Scientist: The target is an HTH marR-type domain-containing protein: MPFEDIPTAPFISIIYREHAKYINENVKQEELSFGLHPLLIIIYRNDGISQEQLAEALHLNESTITRNLKKLEDKGLIEKIKDKRKKIIKVTPKGGNIAQKVMNYDAMWDEKIKENLTDEEYDNFLKILRKISEDLI

The starting nanobody, numbered sequentially rather than by an antibody scheme, is: QVQLVESGGGLVQPGGRLRLSCAASGFTFRDFGMQWYRQSPGTERELVAAIYARNDSIDYGDSVKGRFTISRDNAKTTVYLEMNSLKPEDTATYYCSAFDGNRKYWGRGTQVTVSS

Modelled complex:
């Protein structure tokens, strides 16, 4: 009974660490350091996003976004293009290939989680996660 | 109502060849990435090959590189897996999958058995 009556935080920590291990094992093989793949995925899903929109979407300040974008740019995964007073961000062909691979790993992680749940349990889990996350940001 | 139907599995001797097919319906075929996965009893599904949607780039699992070839025919809405130089460790149920960037859809699988 090691998990009986434990609050939410330890379980969230376990899930986060196990997901990070899974992605890190797969994403490291693609030469993308852990922590940069969420940024790459958002850019891939929103080709042409501005740096300001990206900072807002990730709840990060612009200096952090600038630093991480430079890392992605140095790896040849994105391009910065000046459009009037804004920098817009586009994924390169190499960046798009890696993004699609990472997204497939995330989908397989979700399949792994679903394997021990009913469809209803999984749907409720997602609904609750989204509700809590939206309230916190 | 995405439907994926695999065929072409069977029993083959080591060093042999097989061609798997996956007929797809219920979606705009060219907009989805297509993949082959495999699973042996007691193991997790593993990626065998992927052909991605937007730029048709291709990826292979390390154990099948150089031996397997994935391809797609958009007119026939079919994805193929050419398997050459088959080994006993390739024995598995092979699953076709389609991925739109958010959801994965699965076929029922086709059995491949490599044995003398």
């Amino acid at each position: 009974m090691p998990f009986e009556d434990i609050p939410t935080a330890p379980f969230i920590s376990i899930i986060y660490r196990e997901h990070a291990k899974y992605i890190n094992e797969n994403v490291k093989q693609e030469e993308l350091s852990f922590g940069l793949h969420p940024l790459l995925i958002i850019i891939y899903r929103n080709d042409g996003i501005s740096q300001e929109q990206l900072a807002e979407a990730l709840h990060l300040n612009e200096s952090t976004i600038t630093r991480n974008l430079k890392k992605l740019e140095d790896k040849g995964l994105i391009e910065k293009i000046k459009d009037k007073r804004k920098k817009i961000i586009k994924v390169t062909p190499k960046g798009g290939n890696i993004a699609q691979k990472v997204m497939n790993y995330d989908a397989m992680w979700d399949e792994k989680i679903k394997e021990n749940l009913t469809d209803e349990e999984y749907d409720n889990f997602l609904k609750i996660l989204r509700k809590i996350s939206e309230d916190l940001i | 109502q995405v439907q994926l139907v695999e065929s072409g599995g069977g029993l083959v001797q080591p060093g042999g060849r097989l061609r798997l097919s996956c007929a797809a319906s219920g979606f705009t075929f060219r907009d989805f990435g297509m993949q082959w996965y495999r699973q042996s009893p007691g193991t997790e599904r593993e990626l065998v090959a992927a052909i991605y949607a937007r730029n048709d780039s291709i990826d292979y699992g390390d154990s099948v590189k150089g031996r397997f070839t994935i391809s797609r025919d958009n007119a026939k809405t079919t994805v193929y897996l050419e398997m050459n130089s088959l080994k006993p460790e390739d024995t598995a149920t092979y699953y076709c999958s389609a991925f739109d960037g958010n959801r994965k859809y699965w076929g029922r699988g086709t059995q491949v058995t490599v044995s003398s």

Colleague: All structures and binding outcomes here are computed, not measured.

Scientist: The first step is Y52D with G101A. Binder Y52, in CDR2, rests against target Q100 and K101, while the backbone of G101, in CDR3, hydrogen-bonds to target R45. How does the variant bind compared with the start?

Colleague: It is predicted to bind far more weakly, with no reliable pose. Losing the ring may cost packing, or alanine may strain the loop, but the swaps can't be separated.

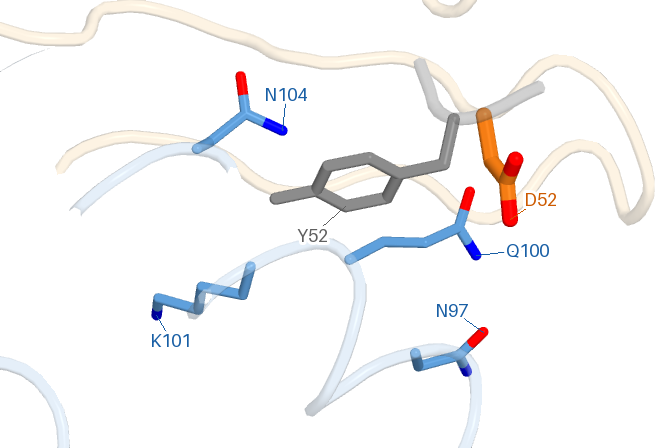
Y52D overlaid on the earlier pose near target Q100 and K101, with the old side chain gray, the new one orange and target residues blue. Dashes in these pictures mark polar contacts in a single prediction; the text counts only contacts that most of the models share.

Scientist: In CDR2, R54 lies against target Y44, and S57 hydrogen-bonds to target N97. Does R54S with S57R weaken binding?

Colleague: Yes, predicted binding falls sharply, and the nanobody's placement is uncertain. Serine may be too short to reach Y44, or arginine too bulky beside N97.

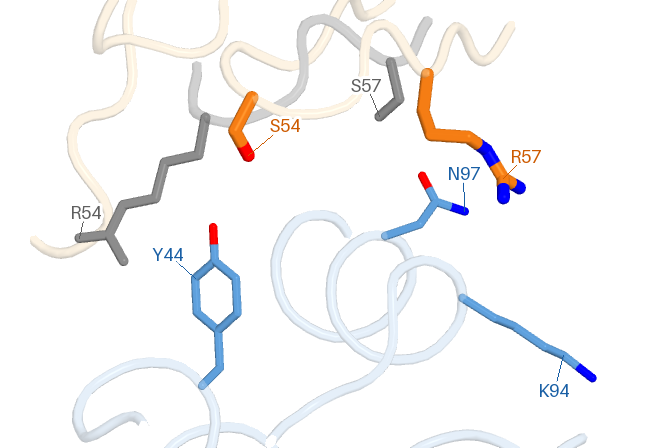
R54S and S57R with target Y44, K94 and N97.

Scientist: Y52H changes only the ring lying on target Q100 and K101. Would dropping it mean missing a better binder?

Colleague: No, modelled binding declines. Histidine keeps the contact with Q100 but loses K101, which suggests that the smaller ring cannot span both side chains.

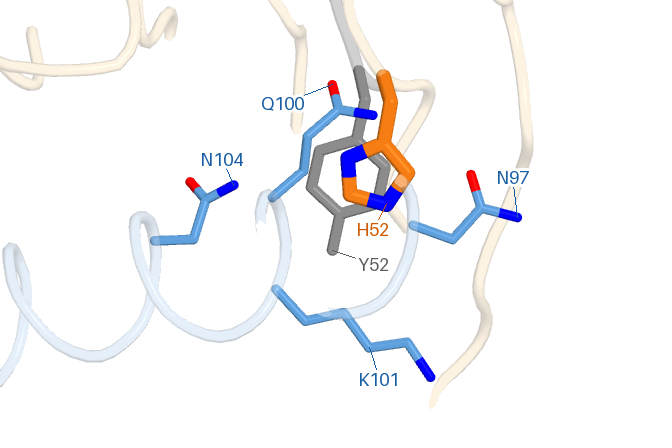
Y52H with target N97, Q100, K101 and N104.

Scientist: Is Q35R with Y52R likely to strengthen binding? Binder Q35, in CDR1, only grazes target N104, and Y52 again starts on target Q100 and K101.

Colleague: No, it is expected to weaken it greatly, and no dependable pose emerges. The added positive charges may be repelled by target K101, and the tyrosine ring is gone as well.

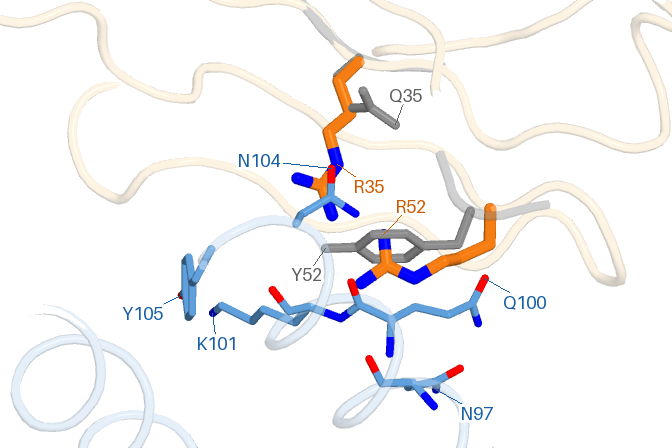
Q35R and Y52R overlaid on the earlier pose near target Q100, K101, N104 and Y105.

Scientist: Y52I replaces that same ring, and A53P changes its CDR2 neighbour, whose backbone hydrogen-bonds to target Q100. How does this pair compare with the running best?

Colleague: Its computed binding is much weaker, with no trustworthy contacts to inspect. Proline restricts the backbone and lacks an amide hydrogen, while branched isoleucine offers no flat face. Either could disturb the fit against Q100.

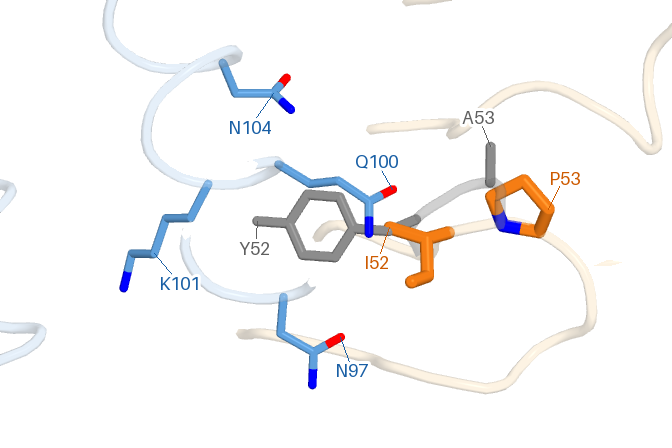
Y52I and A53P overlaid on the earlier pose near target N97, Q100 and K101.

Scientist: In CDR3, the G101 backbone bonds to target R45. Binder K104 hydrogen-bonds to target N104 and lies across A107 and M108. Does G101T with K104N weaken binding?

Colleague: Yes, severely in the prediction, which leaves the pose unresolved. Threonine may not suit a backbone shape open to glycine, and asparagine lacks the long carbon chain that lysine lays on the target.

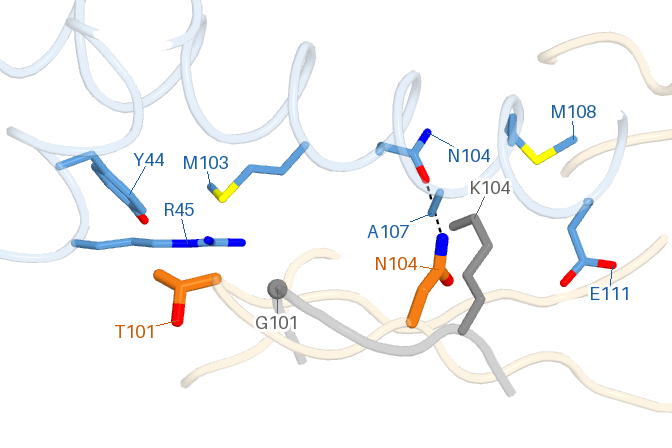
G101T and K104N with target R45, N104, A107 and M108.

Scientist: The next step pairs A53L with D59Q in CDR2. A53 has its backbone bond to target Q100, and D59 sits against target K101 in a salt bridge. Would skipping this pair cost us a better binder?

Colleague: No, predicted binding declines steeply, and the complex has no convincing arrangement. Glutamine removes the charge that pairs with K101, and leucine may crowd the loop. Either could be responsible.

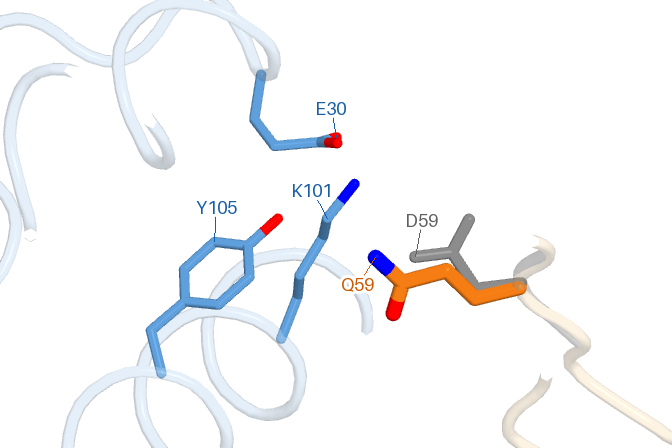
D59Q overlaid on the earlier pose near target E30, K101 and Y105.

Scientist: Is Y52L alone, replacing the ring on target Q100 and K101, likely to strengthen binding?

Colleague: No, it is predicted to weaken it greatly, leaving no reliable pose. Histidine is less damaging here, so a flat ring probably matters more than hydrophobicity alone.

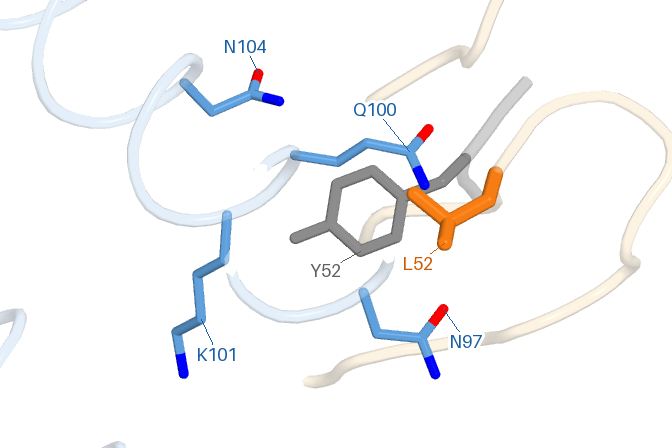
Y52L overlaid on the earlier pose near target Q100, K101 and N104.

Scientist: S57 hydrogen-bonds to target N97, and D59 pairs with target K101. Describe how S57E with D59R binds compared with the running best.

Colleague: Far more weakly in the model, which cannot place it with confidence. Arginine turns an attraction to K101 into a likely repulsion, though glutamate may also fit poorly beside N97.

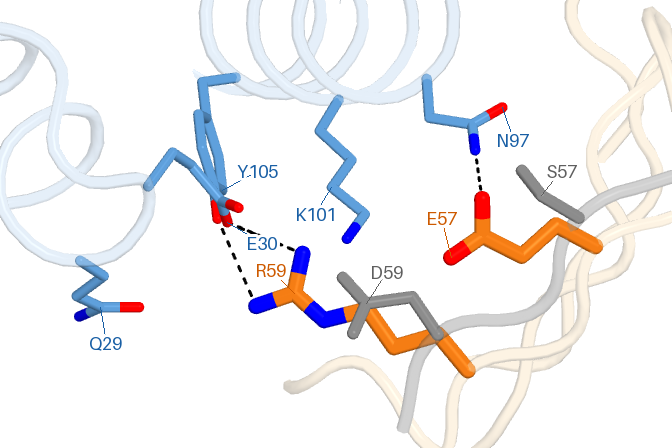
S57E and D59R with target E30, N97, K101 and Y105.

Scientist: Does K104M weaken binding? It replaces the lysine that bonds to target N104 and covers A107 and M108.

Colleague: No, predicted binding looks about the same, so the starting design remains the running best. Methionine loses the hydrogen bond but touches all three residues. Lysine's charged tip therefore seems dispensable if the packing is kept.

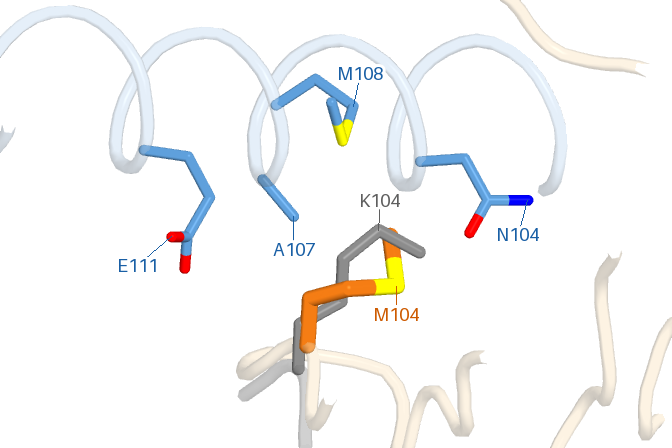
K104M with target N104, A107, M108 and E111.

Scientist: Now K104L replaces that lysine, alongside N55Y in CDR2, where N55 hydrogen-bonds to target N97 and Q100. Would dropping this pair mean missing a better binder?

Colleague: Yes, keep it. It is predicted to bind better and becomes the running best. Y55 gives up those hydrogen bonds to lie on target P93 and G96, while L104 covers target A107 and M108. Proline and glycine plausibly offer a shallow shelf for a ring, and leucine suits a nonpolar patch. The gain belongs to the pair, since neither swap is tried alone.

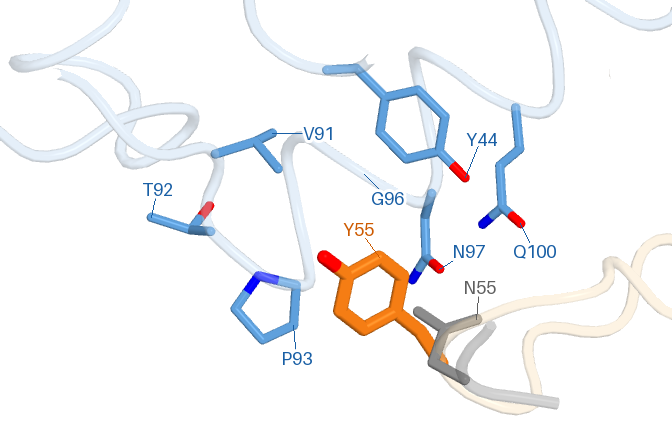
N55Y with target P93, G96, N97 and Q100.

Scientist: From that design, is Y55E with F99T likely to strengthen binding? Y55 sits on target P93 and G96, and F99, in CDR3, nestles against target M103, N104 and A107.

Colleague: No, binding is expected to be far weaker, and no pose is dependable. Both swaps trade an aromatic ring for a polar group, probably sacrificing packing on largely nonpolar surfaces.

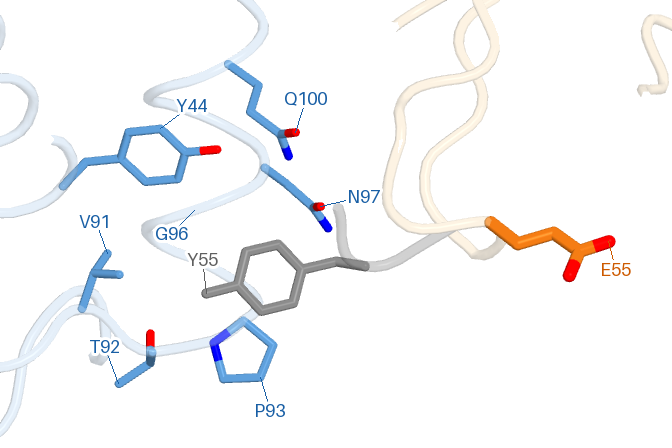
Y55E overlaid on the earlier pose near target Y44, P93 and G96.

Scientist: S57 touches and hydrogen-bonds to target N97, and F99 still meets target M103, N104 and A107. How does S57R with F99Y compare with the running best?

Colleague: It binds much more weakly in the prediction, with no settled placement. Tyrosine's hydroxyl may be buried without a partner. However, S57R also appears in an earlier weak variant, so the blame can't be fixed on F99Y.

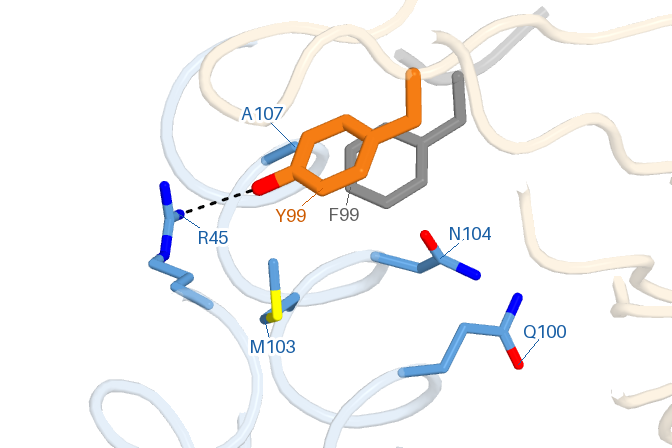
F99Y with target R45, Q100, M103, N104 and A107.

Scientist: Does S57G weaken binding? It removes the serine side chain that sits against target N97.

Colleague: No, it strengthens predicted binding and joins N55Y and K104L in the running best. G57 hydrogen-bonds to N97 through its backbone. Binder Y52 gains contact with target N97 and loses N104, while binder L47 leaves target Y105. Glycine may let CDR2 settle more comfortably against the helix.

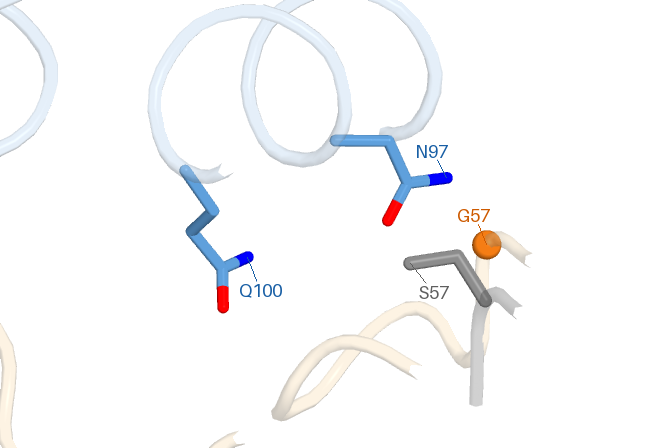
S57G with target N97 and Q100.

Scientist: R54 now only brushes target Y44, and Y55 covers target P93 and G96. Would leaving out R54K with Y55N mean missing a better binder?

Colleague: No, computed binding declines. K54 makes no lasting contact, and N55 only skims target P93 and N97. Binder G57 loses its bond to N97, although binder L47 regains target Y105. This fits a useful role for the Y55 ring, but R54K may contribute to the loss.

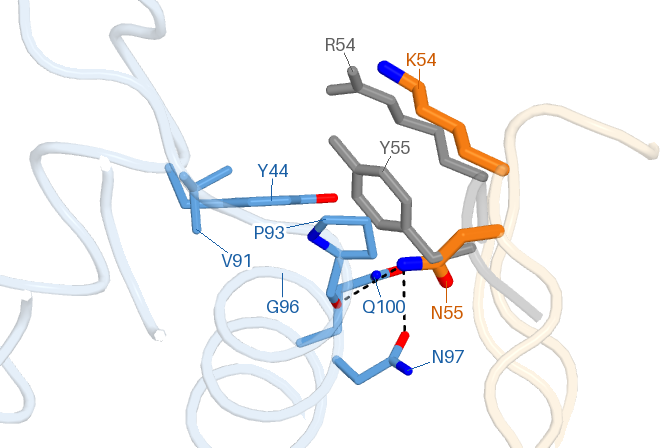
R54K and Y55N with target Y44, P93, G96 and N97.

Scientist: Which design is best overall?

Colleague: The one carrying N55Y, S57G and K104L. It is predicted to bind far better than the start, with a confidently modelled interface: QVQLVESGGGLVQPGGRLRLSCAASGFTFRDFGMQWYRQSPGTERELVAAIYARYDGIDYGDSVKGRFTISRDNAKTTVYLEMNSLKPEDTATYYCSAFDGNRLYWGRGTQVTVSS

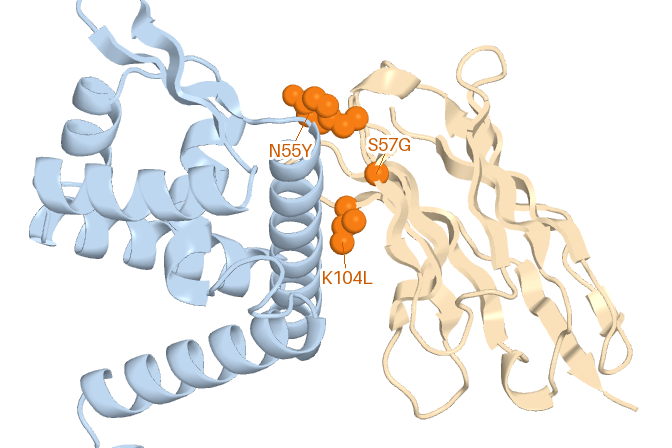
The final complex, with the target pale blue, the binder pale orange and the changes N55Y, S57G and K104L as orange spheres.

Scientist: What does this target want from a binder?

Colleague: The predictions favor rings and nonpolar side chains laid along its helices. In CDR2, that means Y52 on target N97, Q100 and K101, and Y55 on target P93 and G96. In CDR3, F99 covers target M103, N104 and A107. Binder position 104 seems to need enough hydrocarbon to cover target A107 and M108, as leucine, methionine and lysine do. Framework Y37 and W106 also meet M108.

Polar contacts surround this packing. Binder D59 and E44 supply negative charges for target K101 and K112, respectively. The A53 and G57 backbones bond to target Q100 and N97, binder G101 and N102 bond to target R45, and Y37 bonds to target N104.

The single swaps give the clearest guidance: the predictions favor tyrosine over histidine or leucine at binder position 52, and glycine over serine at 57. Less firmly, because the swaps come in pairs, they argue against long charged side chains at 57, extra bulk at 53 or 101, removing the acid at 59, and losing the rings at 55 and 99.